# Editing a nanobody against a bacterial universal stress protein

The nanobody covered a patch of a bacterial universal stress protein made of one helix face, the strand and serine-containing loop leading into it, a second loop and the edge of another helix. This surface mixed acidic and basic side chains with small polar groups and exposed hydrophobic ones. All structures and binding outcomes described here were computed, not measured.

Target sequence: MKILVAIDQSGYSQKALECAVAKALSEKAELFIVSVNEQLYEYAEFAVGVDIEDKFTTMAHEIVDKAVAYAKGKGVAAHGELLKSHSAAGTVIDFAKDKGVDLIVVGSRGRGAIERFLLGSVATKIVTHATCSVLVVR

Starting nanobody: EVQLLESGGGEVQPGGSLRLSCAASGFTFSDYRMHWYRQAPGKQREWVSQIDRYGDTYYAESVKGRFTISRDNAKNTLYLQMSSLRAEDTAVYYCARERKYYPPPDVWGQGTLVTVKP

Here is the predicted structure of the unmutated complex.
């Protein structure tokens, strides 16, 4: 069994991460932890044959690295992936399909949204277009 | 051979409109994310817009509300509808193909020139 959890750059997806790690542990599943960074993609457009280290690159990797460390602390060896795209939902769906993921785990909202009954735009698009099961964590 | 061919560029007055087209061949168009980029004289190439495989669209802040990207997968064609054009929109516009989640784009067209008269 393969589980993917999508986390955002702000780290608001902590509940989704905790749920995915617990499921991966109980199911003895392979876990992918994916973050999609739009700002990093925009910076790549300005570099003419040069990849420049900056604060955004470091911060983006820290989000994924912290999540992988959390999973390791719970006994789950997860695969961390930092992906660059304007299309977070499409990227998550495409990555999940290519890896043969059985379950995508997402938070219901990002960036501090509080309404319990509203899905964020990324979560909505994943539920609409994914070809595997999706678990939305509130 | 994978090819992207842009058309529809030209001269226009400020506030005018243009529609750019990009004809794609040699690959399964519907499997790819498609972009428009532009390069003004003496400046670095900048991203303008993206449309993904699922039809979701994304825009640079400088063009949001004025430009509309679309695709017709049956005709293997990408479009950019530009309205409310400004002098700063003067550039060579490029169509670009991107594989799924592997930036940057791997195939580029030769570009089409858009000139907005001062």
């Amino acid at each position: 069994m393969k589980i993917l959890v999508a986390i955002d750059q702000s780290g608001y997806s902590q509940k989704a991460l905790e749920c995915a790690v617990a499921k991966a542990l109980s199911e003895k599943a392979e876990l992918f932890i994916v973050s999609v960074n739009e700002q990093l993609y925009e910076y790549a457009e300005f570099a003419v044959g040069v990849d420049i280290e900056d604060k955004f690159t470091t911060m983006a990797h820290e989000i994924v690295d912290k999540a992988v460390a959390y999973a390791k602390g719970k006994g789950v060896a997860a695969h961390g992936e930092l992906l660059k795209s304007h299309s977070a939902a499409g990227t998550v769906i495409d990555f999940a399909k290519d890896k043969g993921v059985d379950l995508i785990v997402v938070g219901s909202r990002g960036r501090g949204a509080i309404e319990r009954f509203l899905l964020g735009s990324v979560a909505t698009k994943i539920v609409t277009h994914a070809t595997c099961s999706v678990l939305v964590v509130r | 051979e994978v090819q992207l061919l842009e058309s529809g560029g030209g001269e226009v007055q400020p506030g005018g409109s243009l529609r750019l087209s990009c004809a794609a061949s040699g690959f399964t168009f519907s499997d790819y994310r498609m972009h428009w980029y532009r390069q003004a004289p003496g400046k670095q190439r900048e991203w303008v817009s993206q449309i993904d495989r699922y039809g979701d669209t994304y825009y640079a802040e400088s063009v949001k509300g004025r430009f509309t990207i679309s695709r017709d997968n049956a005709k293997n064609t990408l479009y950019l509808q530009m309205s409310s054009l400004r002098a700063e929109d003067t550039a060579v516009y490029y169509c670009a193909r991107e594989r799924k989640y592997y930036p940057p784009p791997d195939v580029w067209g030769q570009g089409t020139l858009v000139t907005v008269k001062p």

Residues are numbered sequentially along each chain, without an antibody numbering scheme. In the starting model, the binder's three complementarity-determining loops (CDR1, CDR2 and CDR3) converged on the target helix carrying G90, T91, D94 and D98, and also reached target Y41, L83 to S87, K125 and H129. Each round edited the best nanobody so far, called the incumbent, and was judged against it.

## Round 1: P103->G

The binder's P103, in CDR3, rested against target Y41 and K84. Replacing it with glycine was predicted to diminish binding sharply, and the starting design remained the incumbent.

The variant could not be placed reliably on the target. Proline restrains a backbone and glycine frees it, so in this sequence the loop may have depended on the ring's stiffness or its packing.

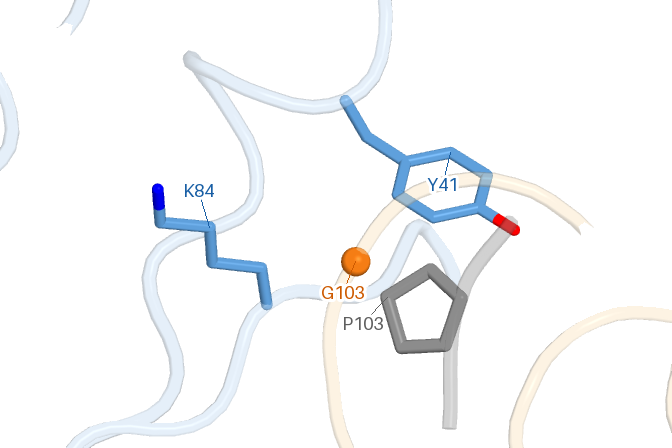
P103->G beside target Y41 and K84, with the old side chain in gray, the new residue in orange and the target's residues in blue. In every panel, a dashed line is a polar contact in that particular model; the discussion ignores those that don't recur across predictions.

## Round 2: Y101->F

Y101 in the binder's CDR3 lay against target L83, T91, D94 and F95 and hydrogen-bonded to target D98. With phenylalanine there, predicted affinity fell, and the edit was dropped.

No dependable pose emerged. Phenylalanine lacks only tyrosine's hydroxyl, which suggests that the bond to target D98 was useful in the starting interface.

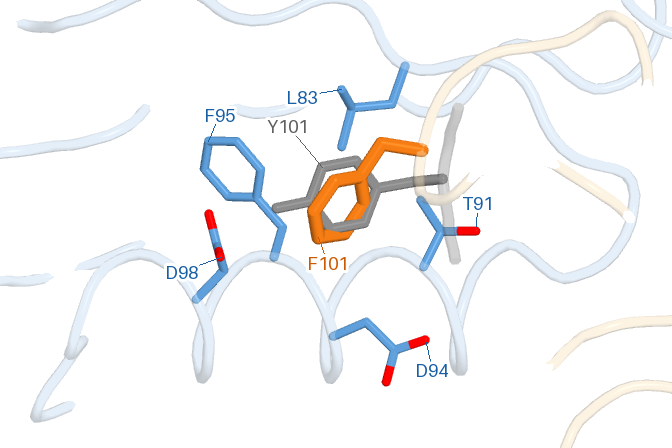
Y101->F among target L83, T91, D94, F95 and D98.

## Round 3: R33->F and P104->Y

The binder's R33, in CDR1, hydrogen-bonded to target S85 and T91 and formed a salt bridge with target D94, while its P104, in CDR3, had no lasting contact. The variant with phenylalanine at 33 and tyrosine at 104 was predicted to bind worse and was set aside.

Its placement was too uncertain to show new contacts. Losing arginine's polar bonds or reshaping CDR3 could have been costly here, but the round could not separate the two.

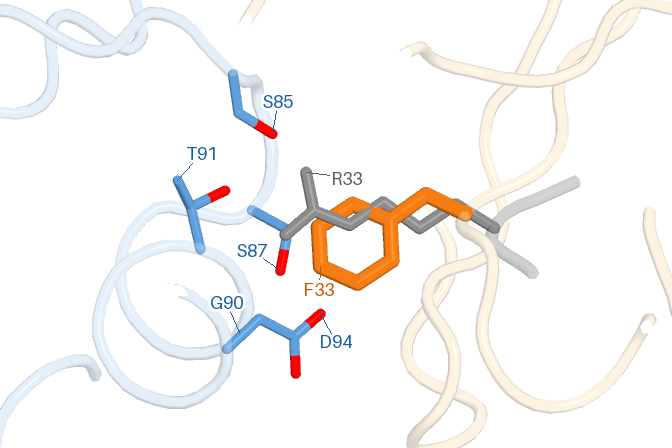
R33->F with target S85, S87, G90, T91 and D94.

## Round 4: R33->F and Y101->F

Phenylalanine replaced both the binder's R33, bonded to target S85, T91 and D94, and its Y101, which lay between target L83 and the helix and bonded to target D98. Together the edits were predicted to boost binding, and this variant became the incumbent.

Binder F33 settled on target G90 and T91, where glycine's lack of a side chain leaves room for a flat ring. Binder F101 touched target L83, D94, F95 and D98, and its backbone hydrogen-bonded to that of target K84. Elsewhere, binder Q50 gained hydrogen bonds to target S85 and the S87 backbone, while binder K100 lost its salt bridge to target D98.

Y101->F had been unfavorable alone, as had R33->F alongside P104->Y, so the gain appeared to depend on the combination. Both original residues met target T91 and D94, and changing them together perhaps exchanged a shared polar network for a coherent hydrophobic patch.

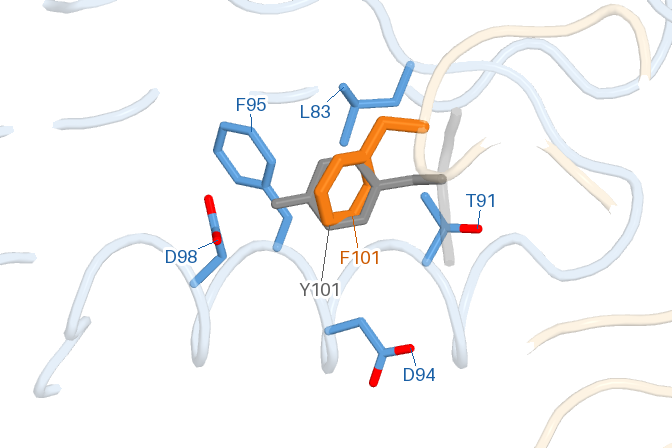
Y101->F with target L83, T91, D94, F95 and D98.

## Round 5: H35->F

H35 in the binder's CDR1 had contacted target Y41 at the start but had no stable target partner in the incumbent. Predicted affinity fell steeply when it became phenylalanine, so histidine stayed.

There was no trustworthy pose, and the contacts did not explain the loss. Histidine's smaller, polar ring may have supported the nanobody's own loop arrangement.

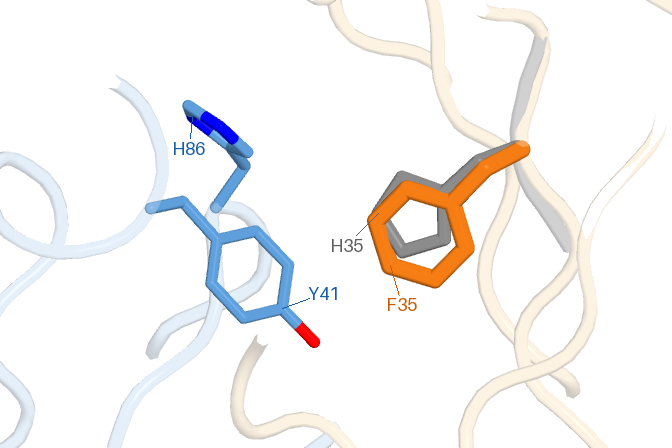
H35->F, with the variant overlaid on the earlier design's pose, near target Y41 and H86.

## Round 6: E98->D

The binder's E98, in CDR3, hydrogen-bonded to target S85. Shortening it to aspartate left predicted affinity essentially unchanged, and the incumbent kept glutamate.

The aspartate made no persistent target contact, and binder Y54 lost its packing against target D94. The bond to target S85 therefore seemed to contribute little, at least with the negative charge preserved.

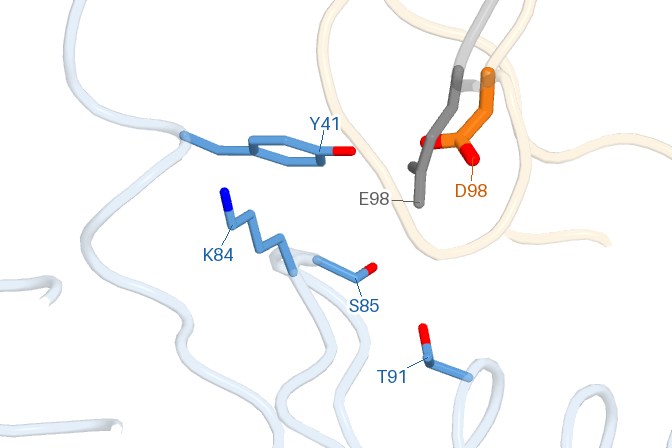
The binder's E98->D near target Y41, K84, S85 and T91.

## Round 7: D52->M

D52 in the binder's CDR2 sat against target S87 and hydrogen-bonded to it. The methionine variant was predicted to bind far worse and was discarded.

The model settled on no clear binding arrangement. Methionine is longer, uncharged and a poor hydrogen-bond partner, which probably suited this close polar contact badly.

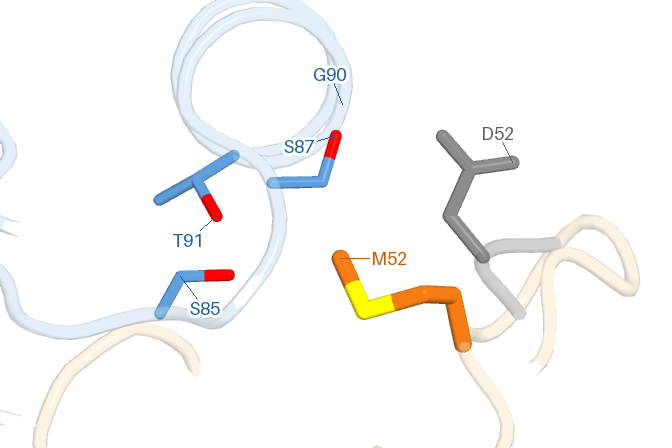
D52->M with target S85, S87, G90 and T91.

## Round 8: Y54->N and D56->E

In the binder's CDR2, Y54 spread over target G90, I93, D94 and H129 and hydrogen-bonded to that D94, while binder D56 leaned on target K125. Changing them to asparagine and glutamate, respectively, was predicted to diminish binding greatly. Neither edit was kept.

New contacts could not be assigned with confidence. Asparagine cannot cover the area of a tyrosine ring, a plausible cause, although the longer acid at 56 may also have contributed.

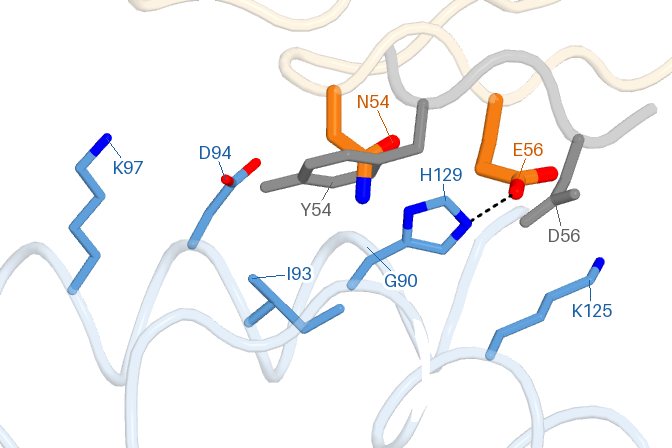
Y54->N and D56->E with target G90, I93, D94, K97, K125 and H129.

## Round 9: P103->G

The binder's P103 still rested on target Y41 and K84 when glycine was tried again, now alongside binder F33 and F101. Predicted affinity rose, and the edit joined the incumbent.

The backbone of binder G103 hydrogen-bonded to target Y41. Binder E98 gained packing against target S85, while binder F101 lost its contact with target L83. The contrast with round 1 showed that the two phenylalanines had changed this edit's effect. Possibly the backbone bond from binder F101 to target K84 now held CDR3 well enough that flexibility helped it fit.

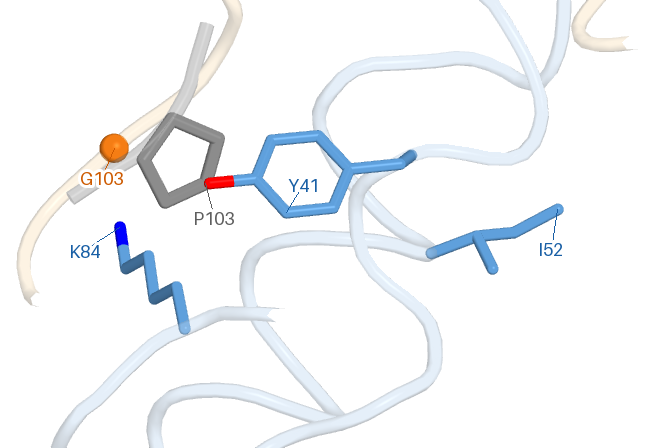
P103->G with target Y41, I52 and K84.

## Round 10: D52->Q

Glutamine replaced the binder's D52, which still touched and hydrogen-bonded to target S87. The result was a large fall in predicted affinity, and the incumbent stood.

No reliable complex was obtained. Glutamine can form hydrogen bonds, so polarity alone seemed insufficient. The position probably needed aspartate's short reach, its charge or both.

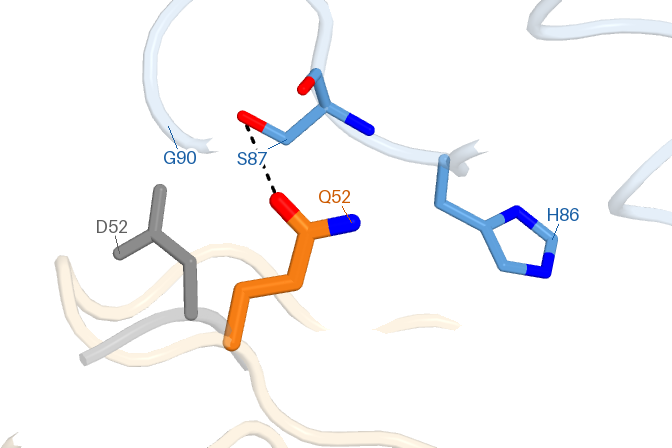
D52->Q beside target H86, S87 and G90.

## Round 11: D52->F

The same binder aspartate, partner to target S87, was changed to phenylalanine. This variant was predicted to bind much worse and was not retained.

Its pose was also unresolved. A bulky ring could not reproduce the hydrogen bond and may have crowded the target loop. Methionine, glutamine and phenylalanine all added size and removed charge, leaving those two explanations entangled.

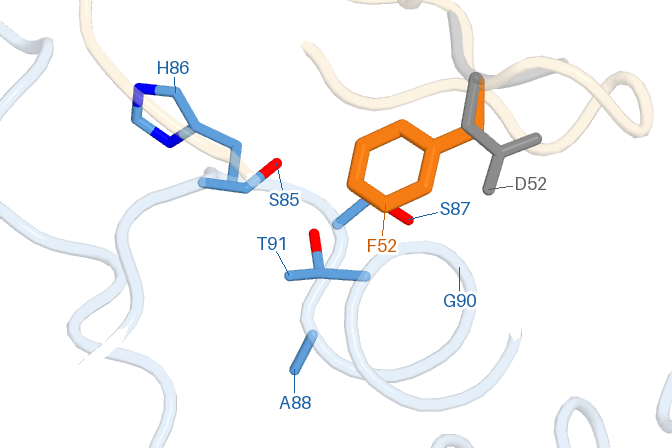
D52->F, with the variant overlaid on the earlier design's pose, near target S85, H86, S87, A88, G90 and T91.

## Round 12: Y54->Q

The binder's Y54, covering target G90, I93 and H129 and bonded to target D94, became glutamine. The edit was predicted to diminish binding severely, and tyrosine stayed.

The variant had no convincing placement. With binder D56 untouched, the loss could be traced to position 54. A flexible amide apparently could not replace a broad ring spanning two target helices, consistent with round 8.

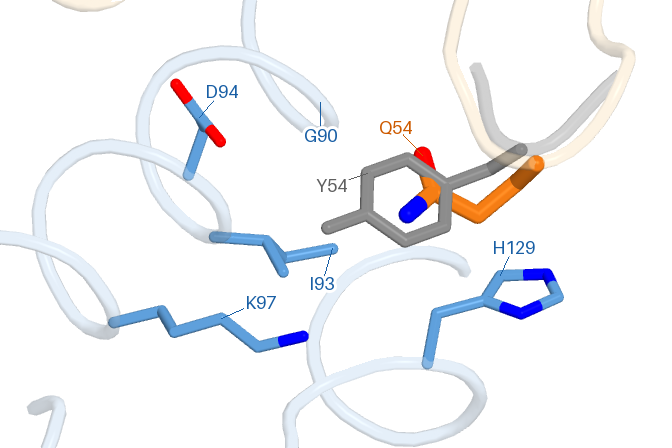
Y54->Q with target G90, I93, D94, K97 and H129.

## Round 13: R53->Q

R53 in the binder's CDR2 lay against target D94 and formed a salt bridge with it, but also sat near the like-charged target K97. With neutral glutamine in its place, predicted affinity fell sharply, so arginine was retained.

Binder Q53 made only a hydrogen bond to target D94. Binder F33 and Y54 also lost their contacts with that residue, while binder R45 gained packing against target F46 and binder D56 a salt bridge to target K125. The arginine's salt bridge likely organized its neighbors around target D94, outweighing any repulsion from the lysine.

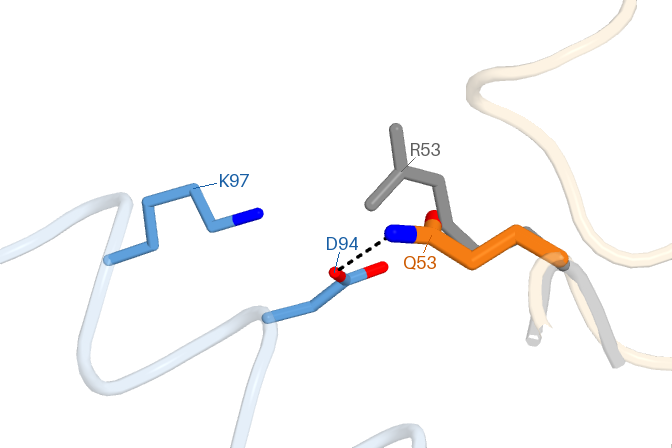
R53->Q beside target D94 and K97.

## Round 14: P104->Y

The binder's P104, in CDR3, touched target Y41 in the incumbent. The tyrosine variant was predicted to bind better and took over as the incumbent.

Binder Y104 lay against target L40 and hydrogen-bonded to the backbone of target Y41. Binder G103 gained a backbone bond with target K84, binder Q44 met target Y43, and binder D56 formed a salt bridge with target K125. In exchange, binder F33 lost contact with target D94, and binder Q50 and Y58 lost hydrogen bonds to target S87.

Tyrosine plausibly suited a loop offering both a hydrophobic side chain and an accessible backbone. Unlike in round 3, it had binder F101 and G103 nearby, which may have helped position it.

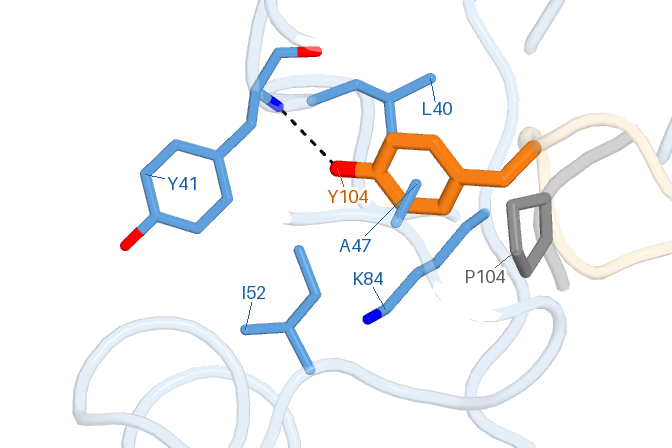
P104->Y with target L40, Y41, A47, I52 and K84.

## Round 15: F101->D

The binder's F101 contacted target L83, D94, F95 and D98 and shared a backbone bond with target K84. Aspartate at this position was predicted to diminish binding heavily and was rejected.

Binder D101 merely grazed target L83. The contacts given up in round 14 returned, but binder F33, Y37 and Q44 lost their packing against target S87, A44 and Y43, respectively. A short acid probably left the hydrophobic surface uncovered while bringing negative charge toward two target aspartates.

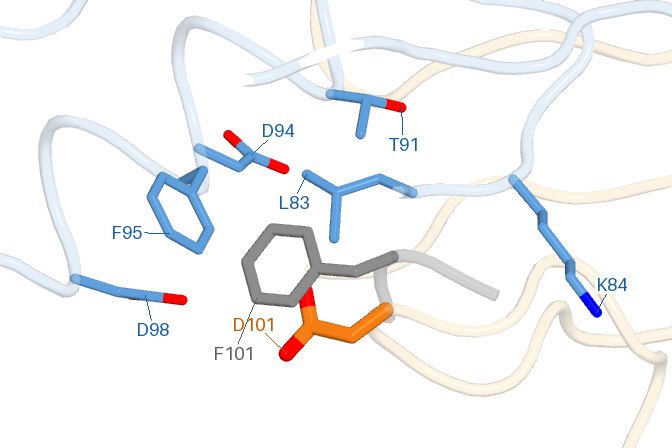
F101->D among target L83, K84, T91, D94, F95 and D98.

## The design with R33->F, Y101->F, P103->G and P104->Y

The round 14 variant was the best overall. It carried these four edits, had a confidently modelled interface and was predicted to bind far better than the start.

Final nanobody: EVQLLESGGGEVQPGGSLRLSCAASGFTFSDYFMHWYRQAPGKQREWVSQIDRYGDTYYAESVKGRFTISRDNAKNTLYLQMSSLRAEDTAVYYCARERKFYGYPDVWGQGTLVTVKP

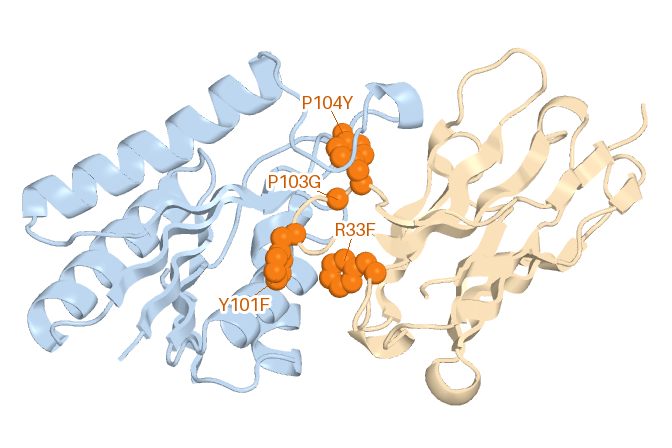
The whole final complex, with the target in pale blue, the binder in pale orange and the side chains that differ from the start as orange spheres.

## What this target wants from a binder

The predictions favored aromatic rings over the target's central helix: binder F33 on target G90 and T91, binder Y54 across target I93 and H129, and binder F101 at target L83 and F95. They also favored two charged anchors in CDR2. Binder R53 paired with target D94, and the short acid at binder 52 bonded to target S87 and, in the final model, formed a salt bridge with target K125.

With both phenylalanines present, the predictions preferred glycine at binder 103, and then tyrosine at 104, to engage target K84, L40 and Y41. Binder framework residues also covered target E42 to A44, though no edit tested them. Binder position 98 accepted either acid.

The changes to avoid, by these predictions, were larger neutral residues at binder 52, glutamine at 53, an amide in place of the ring at 54, aspartate at 101 and phenylalanine at 35. Binder positions 33, 101, 103 and 104 were best judged together, since an edit's predicted value there could reverse once its neighbors changed.